# Fitting a minibinder to a bacterial response regulator

A methionine lies at the heart of this site, on a helix whose greasy face is bordered by acidic side chains. The target is a bacterial response regulator, and the binder is a helical protein of 93 residues. Nothing here was tested at the bench: all structures and effects on binding are model predictions.

Target: MTEKVKILLVEDEAITAMMLESELQDMGYQVYNPIATGEAAVKAGKKYRFDVVLMDIRLAGKMNGIEAAKKILSYYQVPIIFMTGYSEHHIKVQAQALGAAAYLVKPIDSTEIKLIIDGLFGEK

Starting binder: GRRRFRREARDFFDRLARHFRRGEPQEKLFEYNDEFDEDFLGEIERSEDGEDLADDAEDELDEFEEEVRRYRQARLFAKVLRLKLRRLRRELQ

The two are predicted to dock like this:
Amino acid sequence: MTEKVKILLVEDEAITAMMLESELQDMGYQVYNPIATGEAAVKAGKKYRFDVVLMDIRLAGKMNGIEAAKKILSYYQVPIIFMTGYSEHHIKVQAQALGAAAYLVKPIDSTEIKLIIDGLFGEK
Amino acid sequence: GRRRFRREARDFFDRLARHFRRGEPQEKLFEYNDEFDEDFLGEIERSEDGEDLADDAEDELDEFEEEVRRYRQARLFAKVLRLKLRRLRRELQ
């Protein structure tokens, strides 16, 4: 049985998260209900297995997206696509050190996300 | 019934309009989104009269969007809700 790619979307700006969720769903992905905090992302990553994580670096709560990604990766290997409001060298280096699949600057183009995911899972 | 559904949808959108007018924390929108999914989209999906309920929801959404048209974030959130409703309507056909 062919299963949809399962996405964990972590973004604390509600409208941004919901617009992106809708666009990704229209592309045929299964999107877990959007999560606004790093703490909740880690809980979801521990409880479920996702095929890819879209992770905003700045999040609500005390845990940022880099920290959340480190914890999720301690449970299992999963491609992480980081999203940021603007690029900072120090943060990009940290994302690269974690082996991020991509590092995207907002506003997010969902077609670019599709291209990255297609490359990860051999589509085309 | 249908009358209760429309009254509840109007109440939901009245609360949502107040949210934007008062500048309440945007994190609350996750709660409104969950409520819309569970209480309105869910009822439309389970109802034999789902197309009628979807029409009523869209009418209330139209009125909401006009009421809050000067708030950019409210217009964007209305677009989100409309996309969800349109996706569900396609599934009903």
């Amino acid at each position: 049985m062919t299963e949809k790619v399962k996405i964990l979307l972590v973004e604390d700006e509600a409208i941004t998260a919901m617009m992106l969720e809708s666009e990704l769903q229209d592309m045929g992905y299964q999107v877990y209900n959007p999560i606004a905090t790093g703490e909740a992302a880690v809980k979801a990553g521990k409880k479920y297995r996702f095929d890819v994580v879209l992770m905003d670096i700045r999040l609500a709560g005390k845990m940022n997206g880099i920290e959340a990604a480190k914890k999720i990766l301690s449970y299992y290997q999963v491609p992480i696509i980081f999203m940021t409001g603007y690029s900072e060298h120090h943060i990009k280096v940290q994302a690269q050190a974690l082996g991020a699949a991509a590092y995207l600057v907002k506003p997010i183009d969902s077609t670019e996300i599709k291209l990255i995911i297609d490359g990860l899972f051999g589509e085309k | 019934g249908r009358r209760r559904f429309r009254r509840e949808a109007r109440d939901f959108f009245d609360r949502l309009a107040r949210h934007f007018r008062r500048g309440e924390p945007q994190e609350k929108l996750f709660e409104y989104n969950d409520e819309f999914d569970e209480d309105f989209l869910g009822e439309i999906e389970r109802s034999e009269d789902g197309e009628d309920l979807a029409d009523d929801a869209e009418d209330e959404l139209d009125e909401f969007e006009e009421e809050v048209r000067r708030y950019r974030q409210a217009r964007l959130f209305a677009k989100v809700l409309r996309l969800k409703l349109r996706r569900l309507r396609r599934e009903l056909q």

That methionine is the target's M18, flanked by A14, I15 and M19. The binder meets them with helices 2 and 4. Each variant is built on the incumbent, the best design so far, and compared with it.

## F30W

Binder F30, in helix 2, rests against target D12, A14, A17, M18 and A36. With tryptophan there, predicted affinity falls sharply. The model cannot place the binder reliably, perhaps because the larger ring overfills this spot.

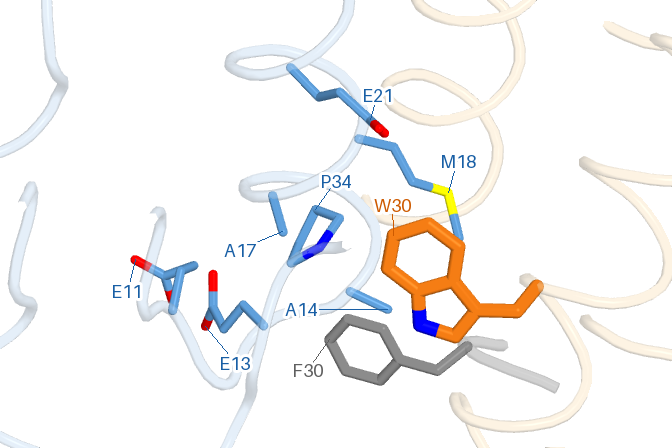
F30W near target A14, A17 and M18, with the old side chain gray, the new one orange and target residues blue. In every panel, a dashed line is a polar contact in that particular model; some don't hold up in repeat predictions, and the text doesn't count them.

## L29T, F30N, F77W and V80F

Binder L29 touches target A14 and I15, while binder F30, F77 and V80 gather around target M18. The computed effect is highly unfavorable, with no dependable binding mode. Helix 2 turns more polar as helix 4 gains bulk, and either could spoil the fit.

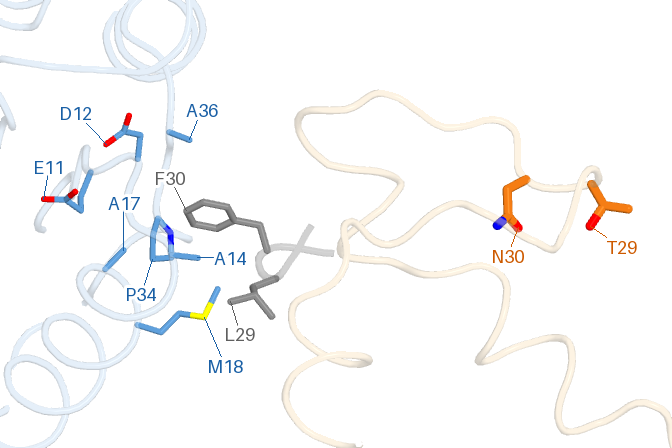
F30N and L29T near target A14 and M18, overlaid on the earlier design's pose.

## Q26P and R90W

Binder Q26 hydrogen-bonds to the backbone of target D12 and A14, and binder R90 forms a salt bridge with target D26. These mutations seem to hurt predicted binding badly, leaving the pose uncertain. Neither replacement can reproduce those bonds, and proline may also distort helix 2.

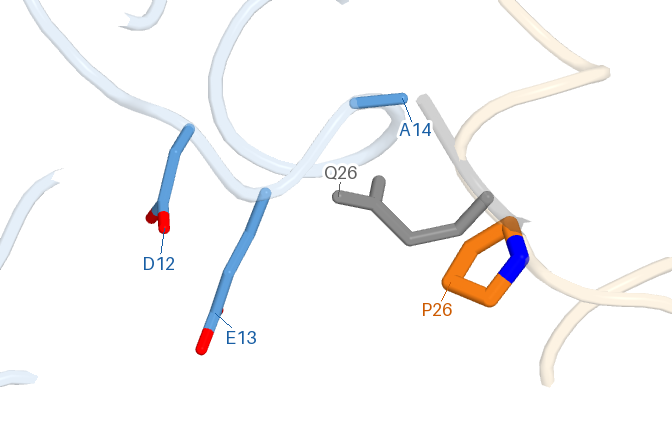
Q26P beside target D12, E13 and A14.

## Q73Y, L76R, F77N and R90E

Binder Q73, L76 and F77 surround target I15, and binder R90 pairs with target D26. The variant's modelled hold is far weaker, its placement unresolved. Polar groups around an isoleucine and an acid facing an acid are both plausible causes.

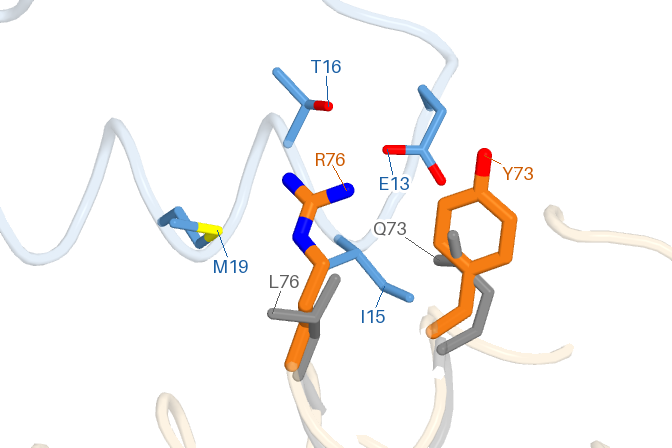
Q73Y and L76R near target I15 and M19.

## L29M and L83H

Binder L29 leans on target A14 and I15, while binder L83, in helix 4, only grazes target S22. Of the two designs, the incumbent is the better predicted binder by far. The variant has no reliable pose to show which mutation is responsible.

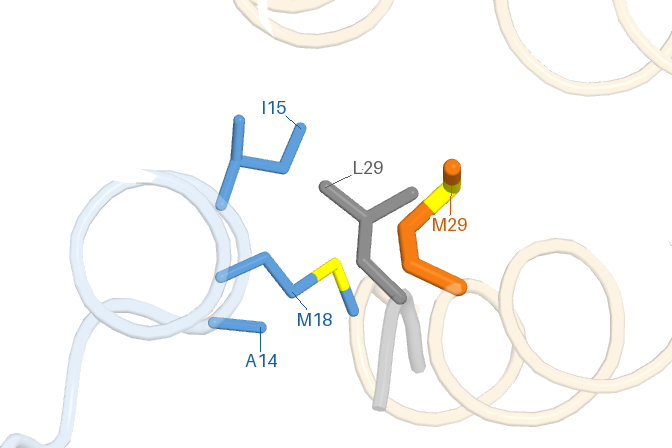
L29M beside target A14, I15 and M18.

## Q73T and V80I

Binder Q73 touches target I15, and binder V80 sits against target M18 and M19. Predicted affinity drops steeply, and no convincing complex emerges. The old contacts do not explain so large an effect from such modest changes.

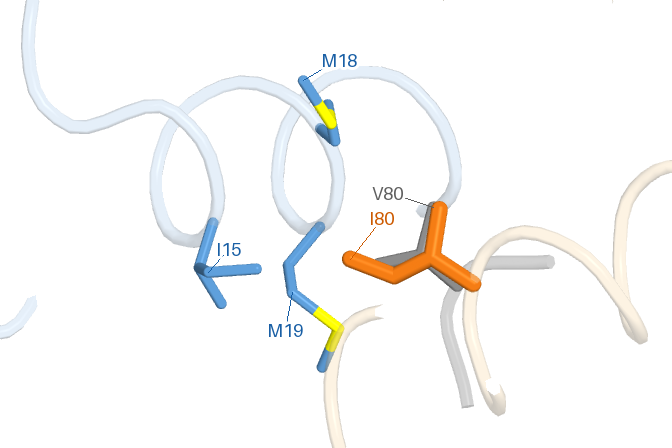
V80I beside target I15, M18 and M19.

## F30H and L76E

Binder F30 covers target A14, A17 and M18, and binder L76 meets target I15. The pair is strongly unfavorable for modelled binding, with the docking left in doubt. Both mutations bring polarity to a greasy surface, which probably costs packing.

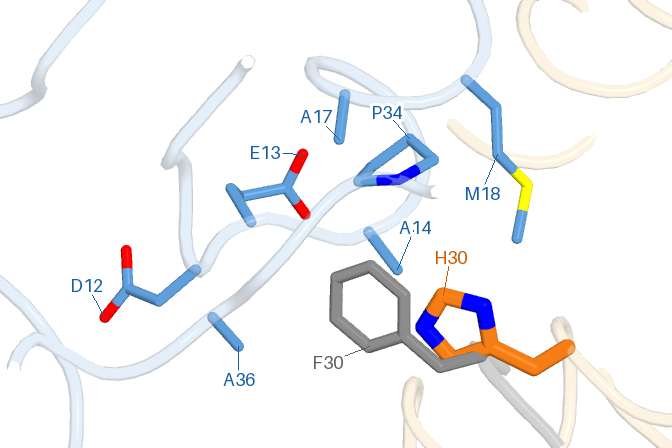
F30H near target A14, A17, M18 and A36.

## F30A

Here binder F30 alone changes, giving up the ring that spans target A14, M18 and A36. This appears to damage predicted binding severely, and the binder finds no settled position. Since tryptophan also fares poorly, the site likely needs something close to phenylalanine's size.

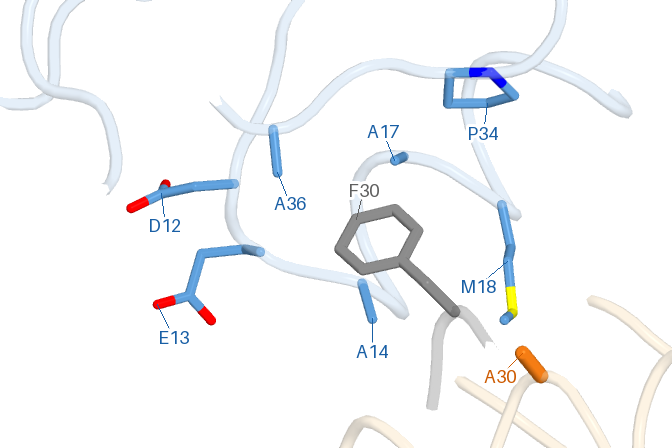
F30A near target A14, A17, M18 and A36.

## L83F

Binder L83 makes only glancing contact with target S22. With phenylalanine, the predicted hold is much weaker and the pose unreliable. So slight a contact hardly explains this, though a rigid ring may not fit here.

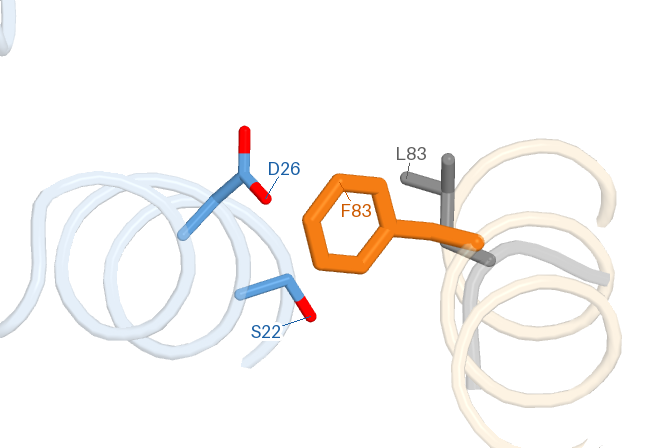
L83F beside target S22 and D26.

## Q26F, F30W, L76W and K79I

Binder Q26 bonds to the target backbone, while binder F30, L76 and K79 touch target M18, I15 and M19, respectively. The model prefers the incumbent by a wide margin and cannot dock the variant with confidence. F30W is very costly alone, so we learn little about the others.

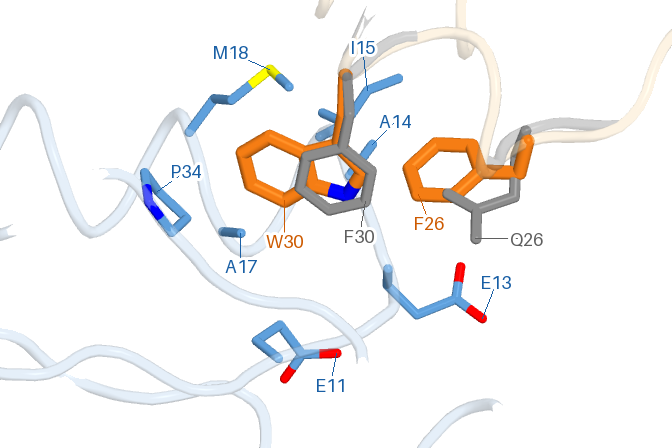
F30W and Q26F near target E13, A14 and M18, overlaid on the earlier design's pose.

## F30N and K79W

Binder F30 lies against target A17 and M18, among others, and binder K79 against target M19. Computed affinity worsens greatly, without a trustworthy pose. Losing the phenyl ring could be enough, though the tryptophan's share is unknown.

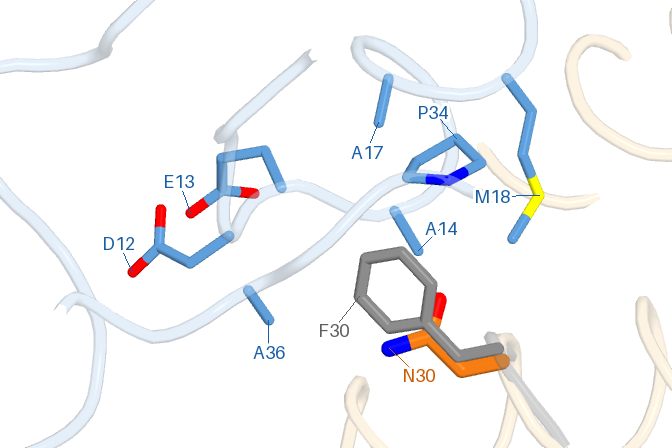
F30N near target A14, A17 and M18, overlaid on the earlier design's pose.

## D34A and L83M

Binder D34, in helix 2, brushes target N33, and binder L83 brushes target S22. The effect on predicted binding is favorable, and this variant becomes the incumbent.

Binder M83 now nestles against target S22 and E23, while binder A34 makes no lasting contact. A flexible methionine may fit where a ring does not, and removing an acid may ease repulsion from this acidic surface. The two contributions cannot be separated.

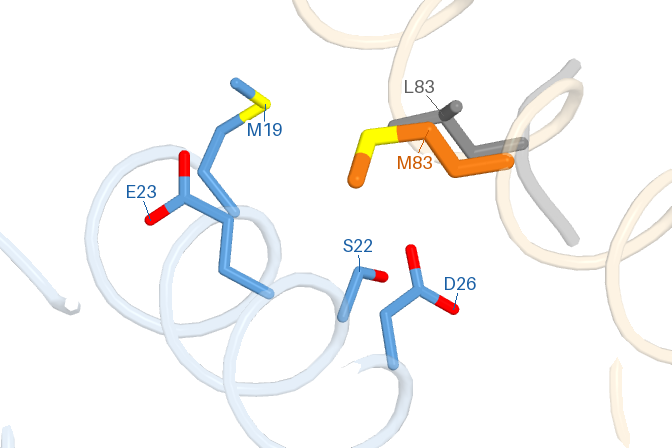
L83M near target M19, S22, E23 and D26.

## D37N

Binder D37, further along helix 2, has no persistent contact with the target. Swapping it for asparagine seems to help predicted binding, and the mutation is carried forward.

Binder N37 hydrogen-bonds to target E21 and N33. An amide can donate a hydrogen bond to a glutamate that aspartate would repel, which likely explains the gain. Binder N33 also bonds to target E21, binder A34 meets target N33, and binder F30 reaches target P34. Meanwhile, binder Q26 slips off target E13, and binder L29 and Q73 ease away from target I15.

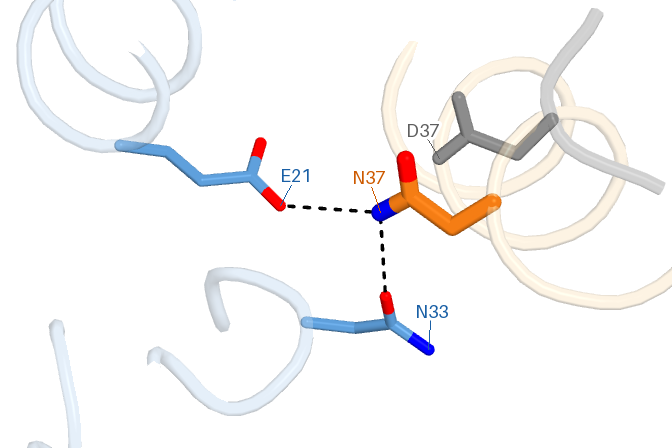
D37N beside target E21 and N33.

## Q26L and N37D

Binder Q26 bonds to the backbone of target D12 and A14, and binder N37 to target E21 and N33. The variant's expected hold is far weaker, with no secure pose. Restoring D37 merely recreates the previous incumbent, so Q26L is the likely main cause: leucine's side chain cannot hydrogen-bond.

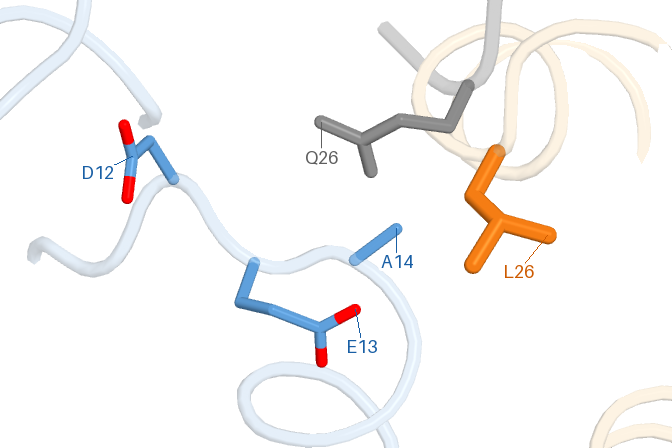
Q26L beside target D12, E13 and A14.

## N37D, Q73H, V80I and R87E

Binder N37 bonds to target E21 and N33, binder Q73 skims target I15, and binder V80 meets target M18 and M19. Binder R87 engages target Q25 and D26. The incumbent is much the better predicted binder, and the variant's placement is uncertain. New acids facing target E21 and D26 are reasonable suspects.

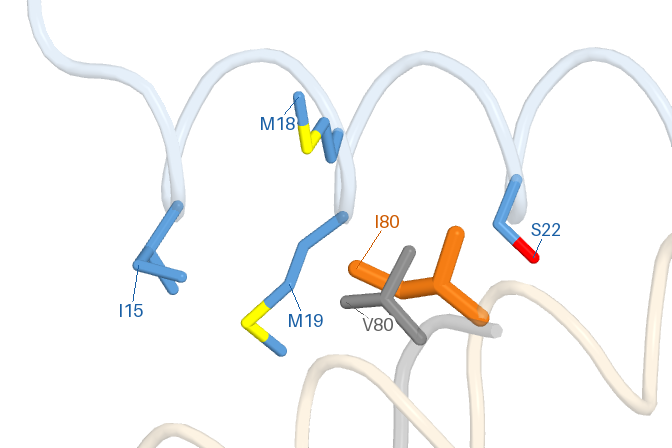
V80I near target I15, M18, M19 and S22.

## R72E, K79F, V80I and L85I

Binder V80 touches target M18 and M19, while binder R72, K79 and L85 have no stable target contacts in the incumbent. Predicted affinity improves, and all four mutations are kept.

Binder F79 settles on target M19, and binder I80 retains both methionines. Binder F30 adds target E13, while binder E72 and I85 stay clear of the target. Better burial of the methionines is a plausible reason, though no mutation is isolated. Isoleucine at 80 is evidently acceptable in this company.

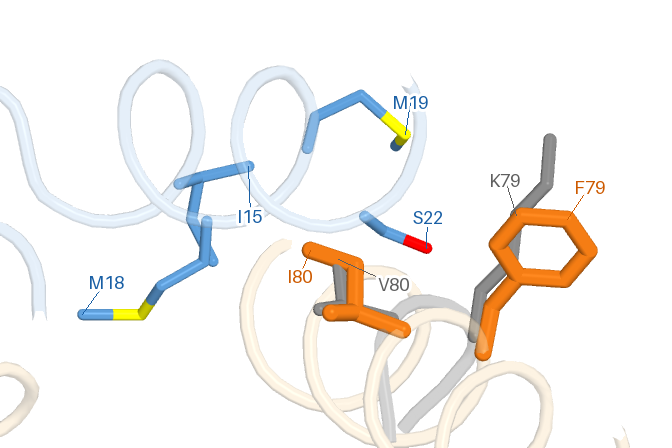
V80I and K79F near target I15, M18 and M19.

## K84D and R87K

Binder K84 forms a salt bridge with target E21, and binder R87 engages target Q25 and D26. The computed effect is strongly unfavorable, so the incumbent stays.

Binder K87 keeps the salt bridge to target D26 and bonds to target S22 and Q25, and binder L29 regains target I15. But binder D84 loses its partner, binder N33 and N37 release target E21, and binder A34 leaves target N33. This suggests that the charge reversal at 84 disrupts the polar network, although R87K may contribute.

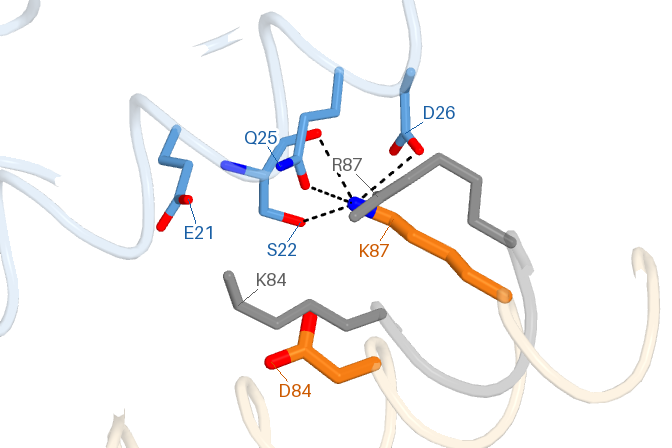
R87K and K84D near target E21, S22, Q25 and D26.

## What this target wants

The best design carries D34A, D37N, R72E, K79F, V80I, L83M and L85I. Its predicted binding is far better than the starting design's, and its interface is modelled with confidence.

Final binder: GRRRFRREARDFFDRLARHFRRGEPQEKLFEYNAEFNEDFLGEIERSEDGEDLADDAEDELDEFEEEVRRYEQARLFAFILRMKIRRLRRELQ

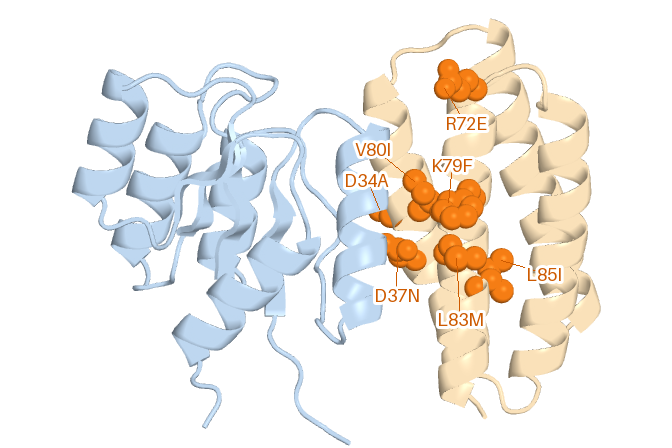
The final complex, with the target pale blue, the binder pale orange and side chains that differ from the start as orange spheres.

The predictions favor a hydrophobic center. Phenylalanine at binder position 30 covers target A14, A17 and M18, while binder L29, L76, F77, F79 and I80 enclose the patch formed by target A14, I15, M18 and M19.

At the rim, they favor hydrogen-bond donors and complementary charges. Binder Q26 holds the target backbone, binder N33, N37 and K84 converge on target E21, and binder R87 and R90 pair with target D26. Binder E38 and E91 reach target N33 and K4, respectively, so acids do have a place beside suitable partners.

The modelled results argue against resizing binder F30, removing the amide at binder position 26, or putting a ring at binder position 83. They also discourage acids facing target E21 or D26 and, less directly, polar groups over the hydrophobic patch.